# Mutating a minibinder against a bacterial DUF1874 protein

Our target is a bacterial DUF1874 domain-containing protein.

Target sequence: MTIYISNAFSLSMVPERAIIRTRPVNLPAIARKLGNPVSIVGHADTAAVFSAILGIPIANNRVSISLIPTDTLYVGQLTGGRLPEGATSLPEGFEIRWILVTIEEGK

Starting binder sequence: SFRFGDYYLFVEKRDGIVTLSIYDENGFLKRFESRESDFPFYAPNAEFEFRYFDGELDVFVNGRFIFRI

Predicted complex (target, then binder):
Amino acid sequence: MTIYISNAFSLSMVPERAIIRTRPVNLPAIARKLGNPVSIVGHADTAAVFSAILGIPIANNRVSISLIPTDTLYVGQLTGGRLPEGATSLPEGFEIRWILVTIEEGK
Amino acid sequence: SFRFGDYYLFVEKRDGIVTLSIYDENGFLKRFESRESDFPFYAPNAEFEFRYFDGELDVFVNGRFIFRI
């Protein structure tokens, strides 16, 4: 069982037969209670911004994963444009939508 | 709008009609329409379910089937 934090979700992360559920979550409110979540954020600027918002270290760690039903994935979806190079905080006009993603095996 | 993997979902509300459209990088894929009274949609608390089977994706919003892509 692993808790992941990501800046994106891809169907490559799930089995060929899966039920995928998403719902909004206030991740900043619970981030410090997650224990040791694994970052799969693939850009340094995004990782720095997530670290600042969540108040926990989020590494730049571009890896491929395959989710299993006991895993939890939190995704931060940035809106407002592309982060400026070297950004370490969320610029004015940008927002992050935090979602929880879970999967079940499909039959 | 809402992004899920390589898909983008857009919602429009006009004249009491709610339209949910889904696109990929190649363009428009599917549209769902309903009266707002029959399909109350509020993006900030919407719950999505995607049933991914053999390259087909069934999309549900708040427990209601929307379309297959």
């Amino acid at each position: 069982m692993t808790i992941y934090i990501s800046n994106a979700f891809s169907l490559s992360m799930v089995p060929e037969r899966a039920i995928i559920r998403t719902r909004p979550v206030n991740l900043p409110a619970i981030a410090r209670k997650l224990g040791n979540p694994v970052s799969i954020v693939g850009h340094a600027d995004t990782a720095a911004v997530f670290s600042a918002i969540l108040g926990i270290p989020i590494a730049n760690n571009r890896v491929s994963i395959s989710l299993i039903p006991t895993d939890t994935l939190y995704v931060g979806q940035l809106t407002g444009g592309r982060l400026p190079e070297g950004a370490t905080s969320l610029p004015e006009g940008f927002e992050i939508r935090w979602i929880l993603v879970t999967i079940e095996e499909g039959k | 709008s809402f992004r899920f993997g390589d898909y983008y979902l857009f919602v429009e509300k006009r004249d009491g009609i709610v339209t949910l459209s889904i696109y990929d990088e190649n363009g428009f894929l599917k549209r769902f329409e309903s009266r707002e009274s029959d399909f109350p949609f509020y993006a900030p608390n919407a719950e999505f379910e995607f049933r991914y089977f053999d390259g087909e994706l069934d999309v549900f919003v708040n427990g209601r089937f929307i379309f297959r892509i």

All the structures and binding outcomes we discuss are computed rather than measured.

1. Should the binder carry F48N and E49P, its predicted affinity falls sharply. In the parent sequence, F48 pairs its backbone with target T22, while E49 forms a salt bridge with target R21. The mutant cannot be placed reliably on the target. Proline suits strands poorly and may disrupt this pairing, though F48N could also contribute.

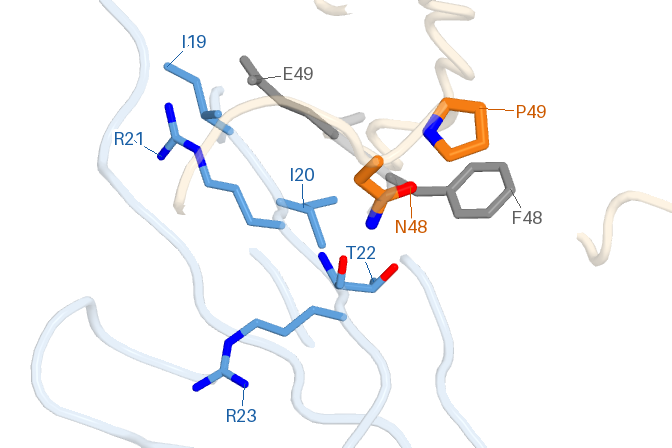
F48N and E49P are laid onto the parent's pose, with old side chains gray, new ones orange and target residues I19 to R23 blue. The close-ups each come from a single predicted structure, whose polar contacts are dashed; the discussion ignores those that don't recur across predictions.

2. With G5D, predicted binding improves greatly. Glycine only grazes the target, whereas aspartate hydrogen-bonds to target S10 and the L11 backbone, and its own backbone bonds to target F9. A short hydrogen-bond acceptor seems well matched to this stretch. This mutant becomes the parent sequence.

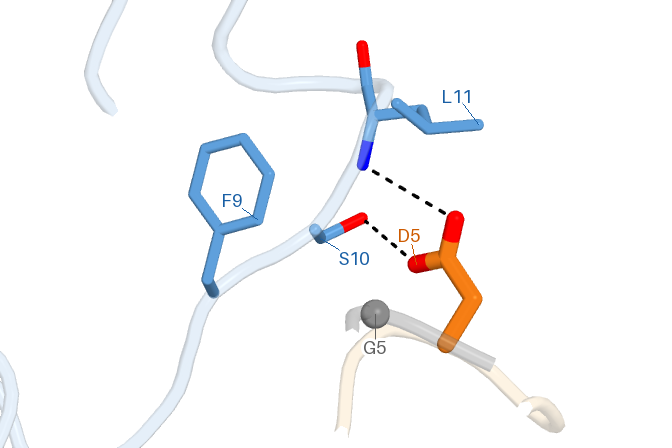
G5D is shown with target F9, S10 and L11.

3. On this prediction, R3W and Y52R would leave binding about the same. W3 keeps a backbone hydrogen bond to target Q77 and now leans against it. R52 adds hydrogen bonds to the target backbone at L11, V14 and P15. Lost bonds to target L78 and F9 may offset these gains, and we keep the parent sequence.

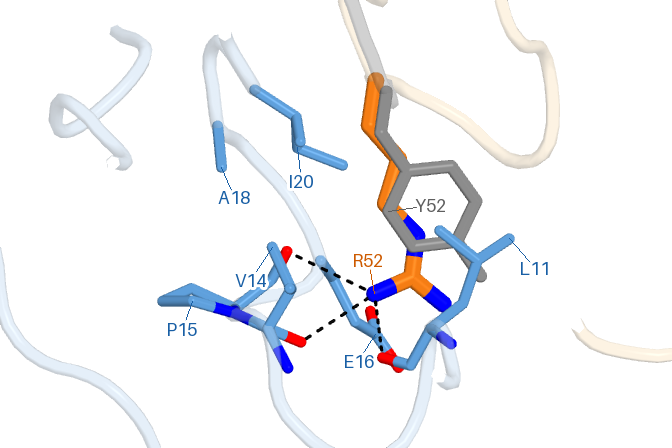
Y52R is shown with target L11, V14, P15, E16 and A18.

4. The prediction for R3W, F28L, F50Y and Y52R together is enhanced affinity. W3 now reaches target T79 as well as Q77, and R52 both bonds to and rests against target L11 and V14. Y50 meets target I20 and T22 just as phenylalanine does, and position 28 makes no lasting contact. Comparison with mutant 3 suggests that F28L, F50Y or both help, perhaps indirectly. All four mutations carry forward.

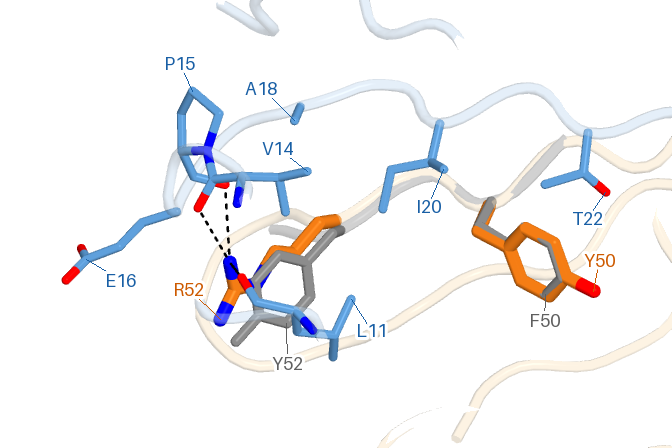
Y52R and F50Y appear with target L11, V14, P15, I20 and T22.

5. For the binder carrying A43E, modelled association is on par with the parent sequence. This loop position goes from brushing target P24 to brushing target R97, with no firm interaction either way. We keep alanine.

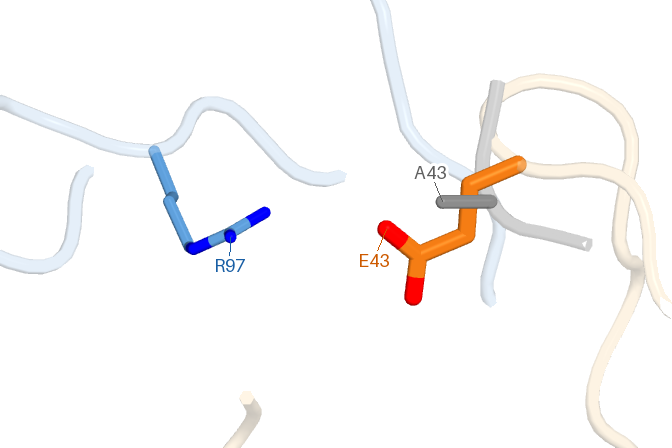
A43E is shown with target R97.

6. Should the binder carry both A43E and E56K, its affinity is expected to rise. Unlike alanine, E43 forms a salt bridge with target R97, and binder E47 settles against target R23. Position 56 has no stable target contact before or after. Since A43E alone is neutral, E56K plausibly helps indirectly, perhaps by shifting the binder's charge balance. Both mutations join the parent sequence.

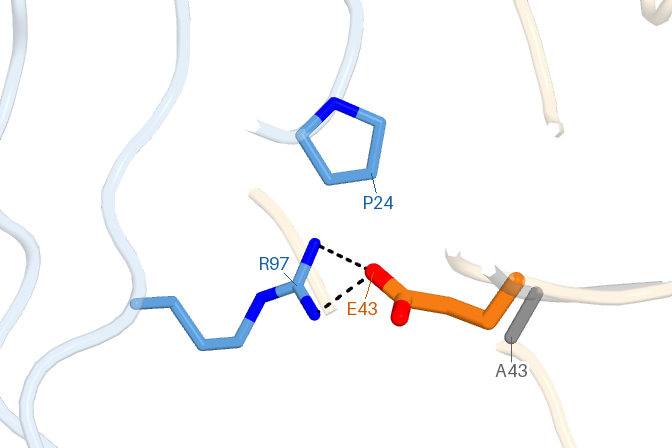
A43E is shown with target P24 and R97.

7. With L57I, computed binding worsens. Leucine in this strand makes no persistent target contact, and isoleucine only skims target L11, while binder E47 loses touch with target R23. Branching closer to the backbone may disturb the binder's own packing. Leucine stays.

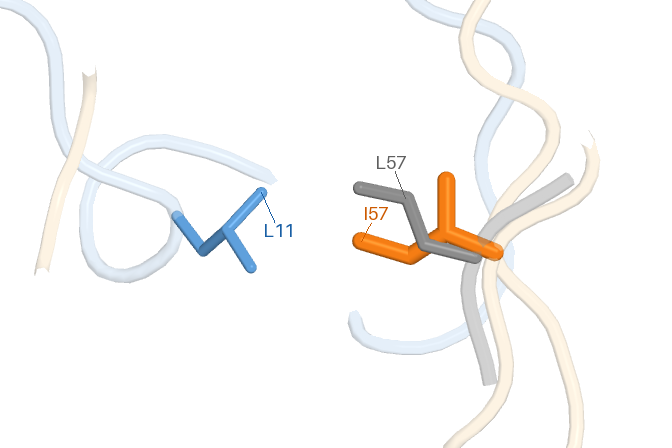
L57I is shown with target L11.

8. On this prediction, F41Y and P44E would make binding stronger. Both lie in a binder loop. Before and after, position 41 has no regular partner on the target, and position 44 only grazes target P24. The contacts do not explain the gain, but both mutations carry forward.

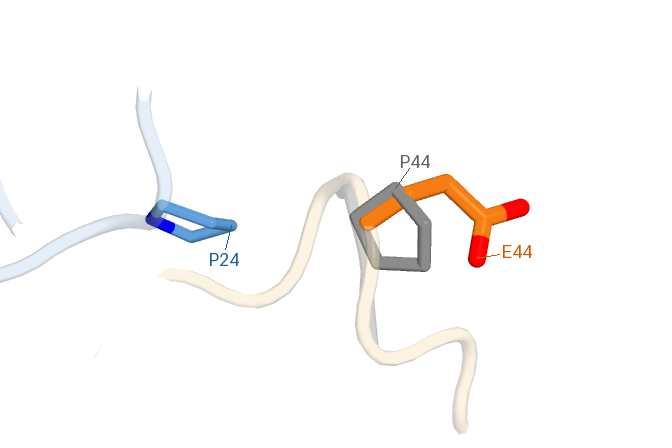
P44E is shown with target P24.

9. The prediction for D5E, E43K, F48Y and R52Y is greatly reduced affinity. The longer E5 keeps target S10 but loses L11. K43 gives up the salt bridge to target R97, whose charge it now shares. Y52 lacks arginine's hydrogen bonds to target L11, V14 and P15, while Y48 preserves the backbone pairing. We cannot apportion the loss, and the parent sequence stands.

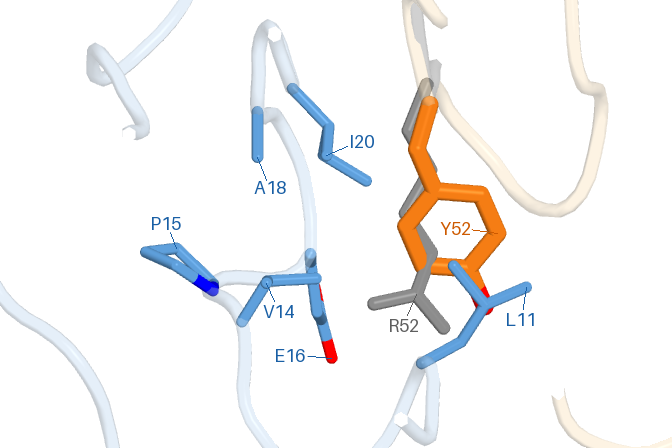
R52Y is shown with target L11, V14, P15, E16 and A18.

10. For the binder carrying F4G and F53A, predicted association is disfavored relative to the parent sequence. Glycine removes the ring that lies against target F9 and L11, and neighboring binder residues F2 and W3 lose contacts too. Position 53 is marginal to the interface either way, so lost hydrophobic packing around position 4 is the likelier cause. We keep neither mutation.

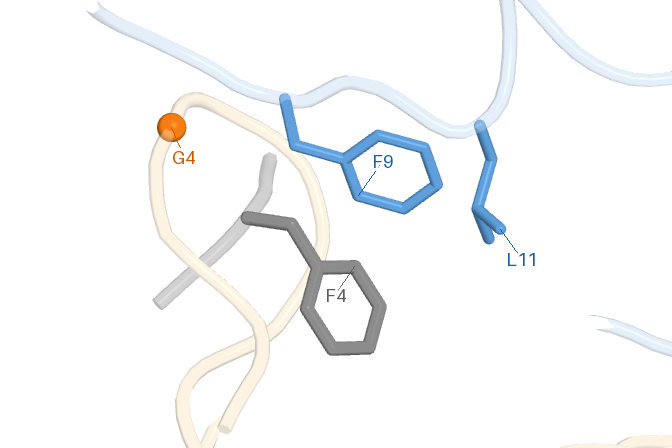
F4G is shown with target F9 and L11.

11. Should the binder carry A46F and R52W, its modelled affinity drops steeply. Position 46 stays at the fringe of target T22, R23 and P24. W52 still touches target L11 and pairs with the target strand, but loses arginine's hydrogen bonds to target L11, V14 and P15. Aromatic bulk seems a poor substitute for those donors, though A46F may share the blame. Both are dropped.

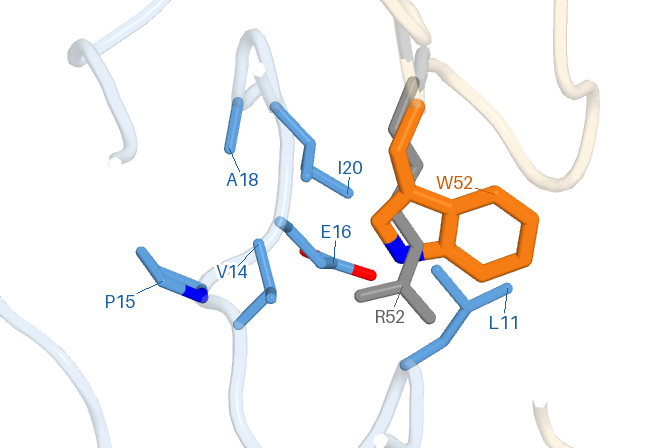
R52W is shown with target L11, V14, P15, E16 and A18.

12. With S1E and R52W, predicted binding worsens greatly. At the binder's terminus, E1 turns a glancing contact with target R97 into a backbone hydrogen bond, but W52 again forfeits arginine's bonds. Two large losses sharing R52W point toward that mutation, although neither isolates it. The parent sequence is unchanged.

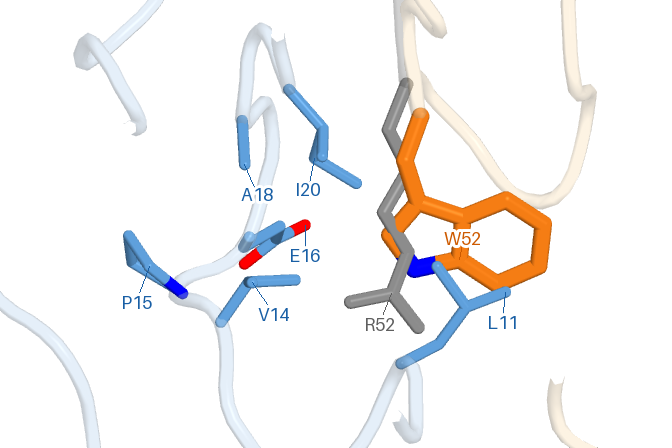
R52W appears among target L11, V14, P15, A18 and I20.

13. On this prediction, S1E and Y50I would make binding much weaker. E1 again bonds to target R97. I50 keeps the pairing with target I20 but lacks tyrosine's contact with target T22, and binder F2 loses target F9. A ring may be needed to span this surface, though S1E could also be costly. We adopt neither.

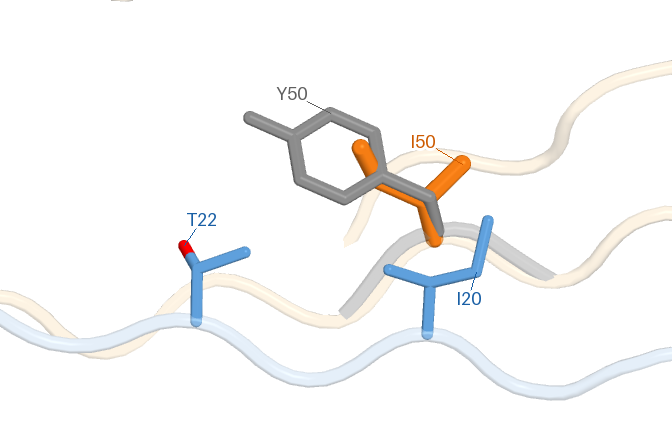
Y50I is shown with target I20 and T22.

14. The prediction for F4Y, E43A, E49M and R52H is a large fall in affinity. Y4 loses hold of target F9 and L11, perhaps because its hydroxyl suits that oily patch poorly. A43 and M49 remove the salt bridges to target R97 and R21, and the shorter H52 misses arginine's bonds to target L11, V14 and P15. Any of these could matter, and none is kept.

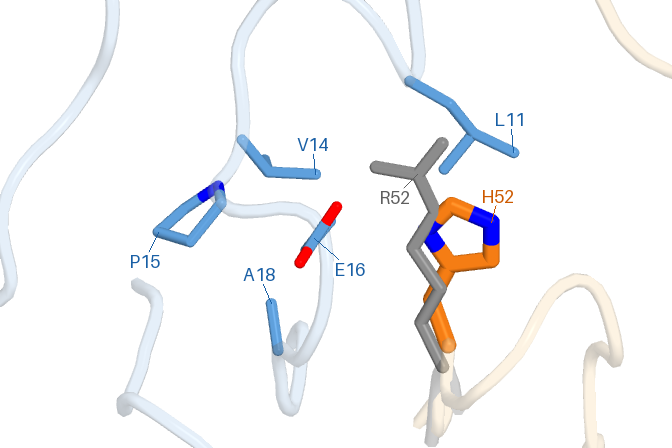
R52H is shown with target L11, V14, P15, E16 and A18.

15. For the binder carrying S1Y and F48T, computed association is strongly disfavored relative to the parent sequence. Position 1 remains peripheral, and T48 keeps the pairing with target T22, even adding a hydrogen bond. The contacts leave this loss unexplained, though the F48 ring might support the binder's fold. We discard both.

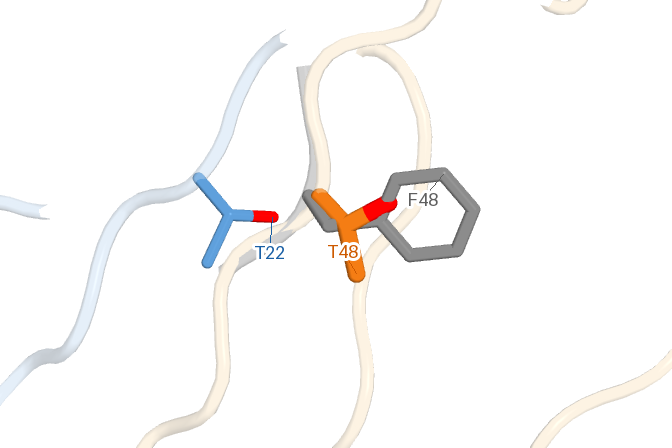
F48T is shown with target T22.

16. Should the binder carry F2H and E47N, its affinity is expected to fall sharply. F2 nestles among target F9, T22, Q77 and I99, whereas the more polar histidine retains only I99. N47 makes firmer contact with target R23 than glutamate does, so lost packing at position 2 seems the likelier cause. We keep the parent sequence.

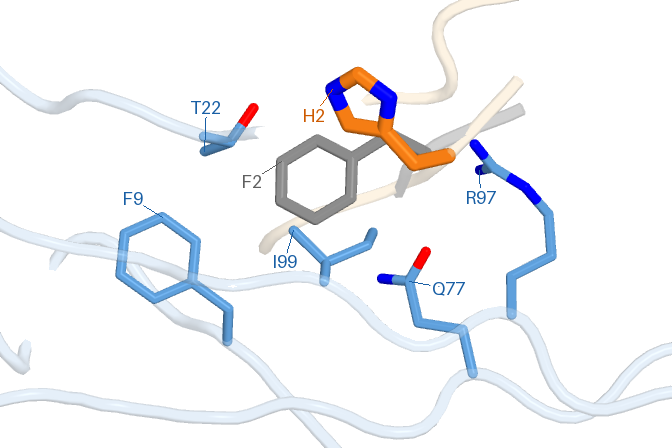
F2H is shown with target F9, T22, Q77, R97 and I99.

The best design overall is mutant 8, predicted to bind far better than the start. It carries R3W, G5D, F28L, F41Y, A43E, P44E, F50Y, Y52R and E56K.

Final binder sequence: SFWFDDYYLFVEKRDGIVTLSIYDENGLLKRFESRESDFPYYEENAEFEYRRFDGKLDVFVNGRFIFRI

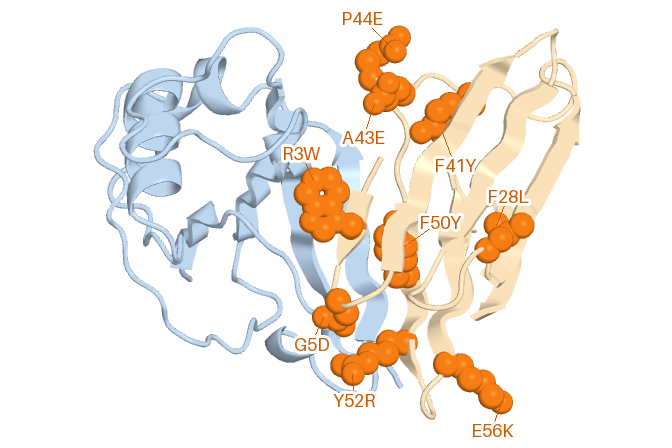
The final complex shows the target in pale blue and the binder in pale orange, with side chains changed from the start as orange spheres.

So what does this target want? The predictions favor a binder strand whose positions 48, 50 and 52 pair with target T22, I20 and A18. They favor aromatic rings at binder positions 48 and 50, and arginine at 52 to donate hydrogen bonds to the target backbone. Alongside, they favor binder F2 and F4 on the hydrophobic surface around target F9, and binder W3 against target Q77 and T79. Acidic side chains at binder positions 43, 49 and 54 complement target R97, R21 and R17.

The clearest preference is for aspartate at binder position 5, bonding to target S10 and L11, since most other evidence comes from combined mutations. With that caution, the predictions argue against proline in the pairing strand, isoleucine at 57, removing the salt bridges, exchanging R52 for an aromatic residue, or putting smaller or more polar side chains at binder positions 2, 4 and 48.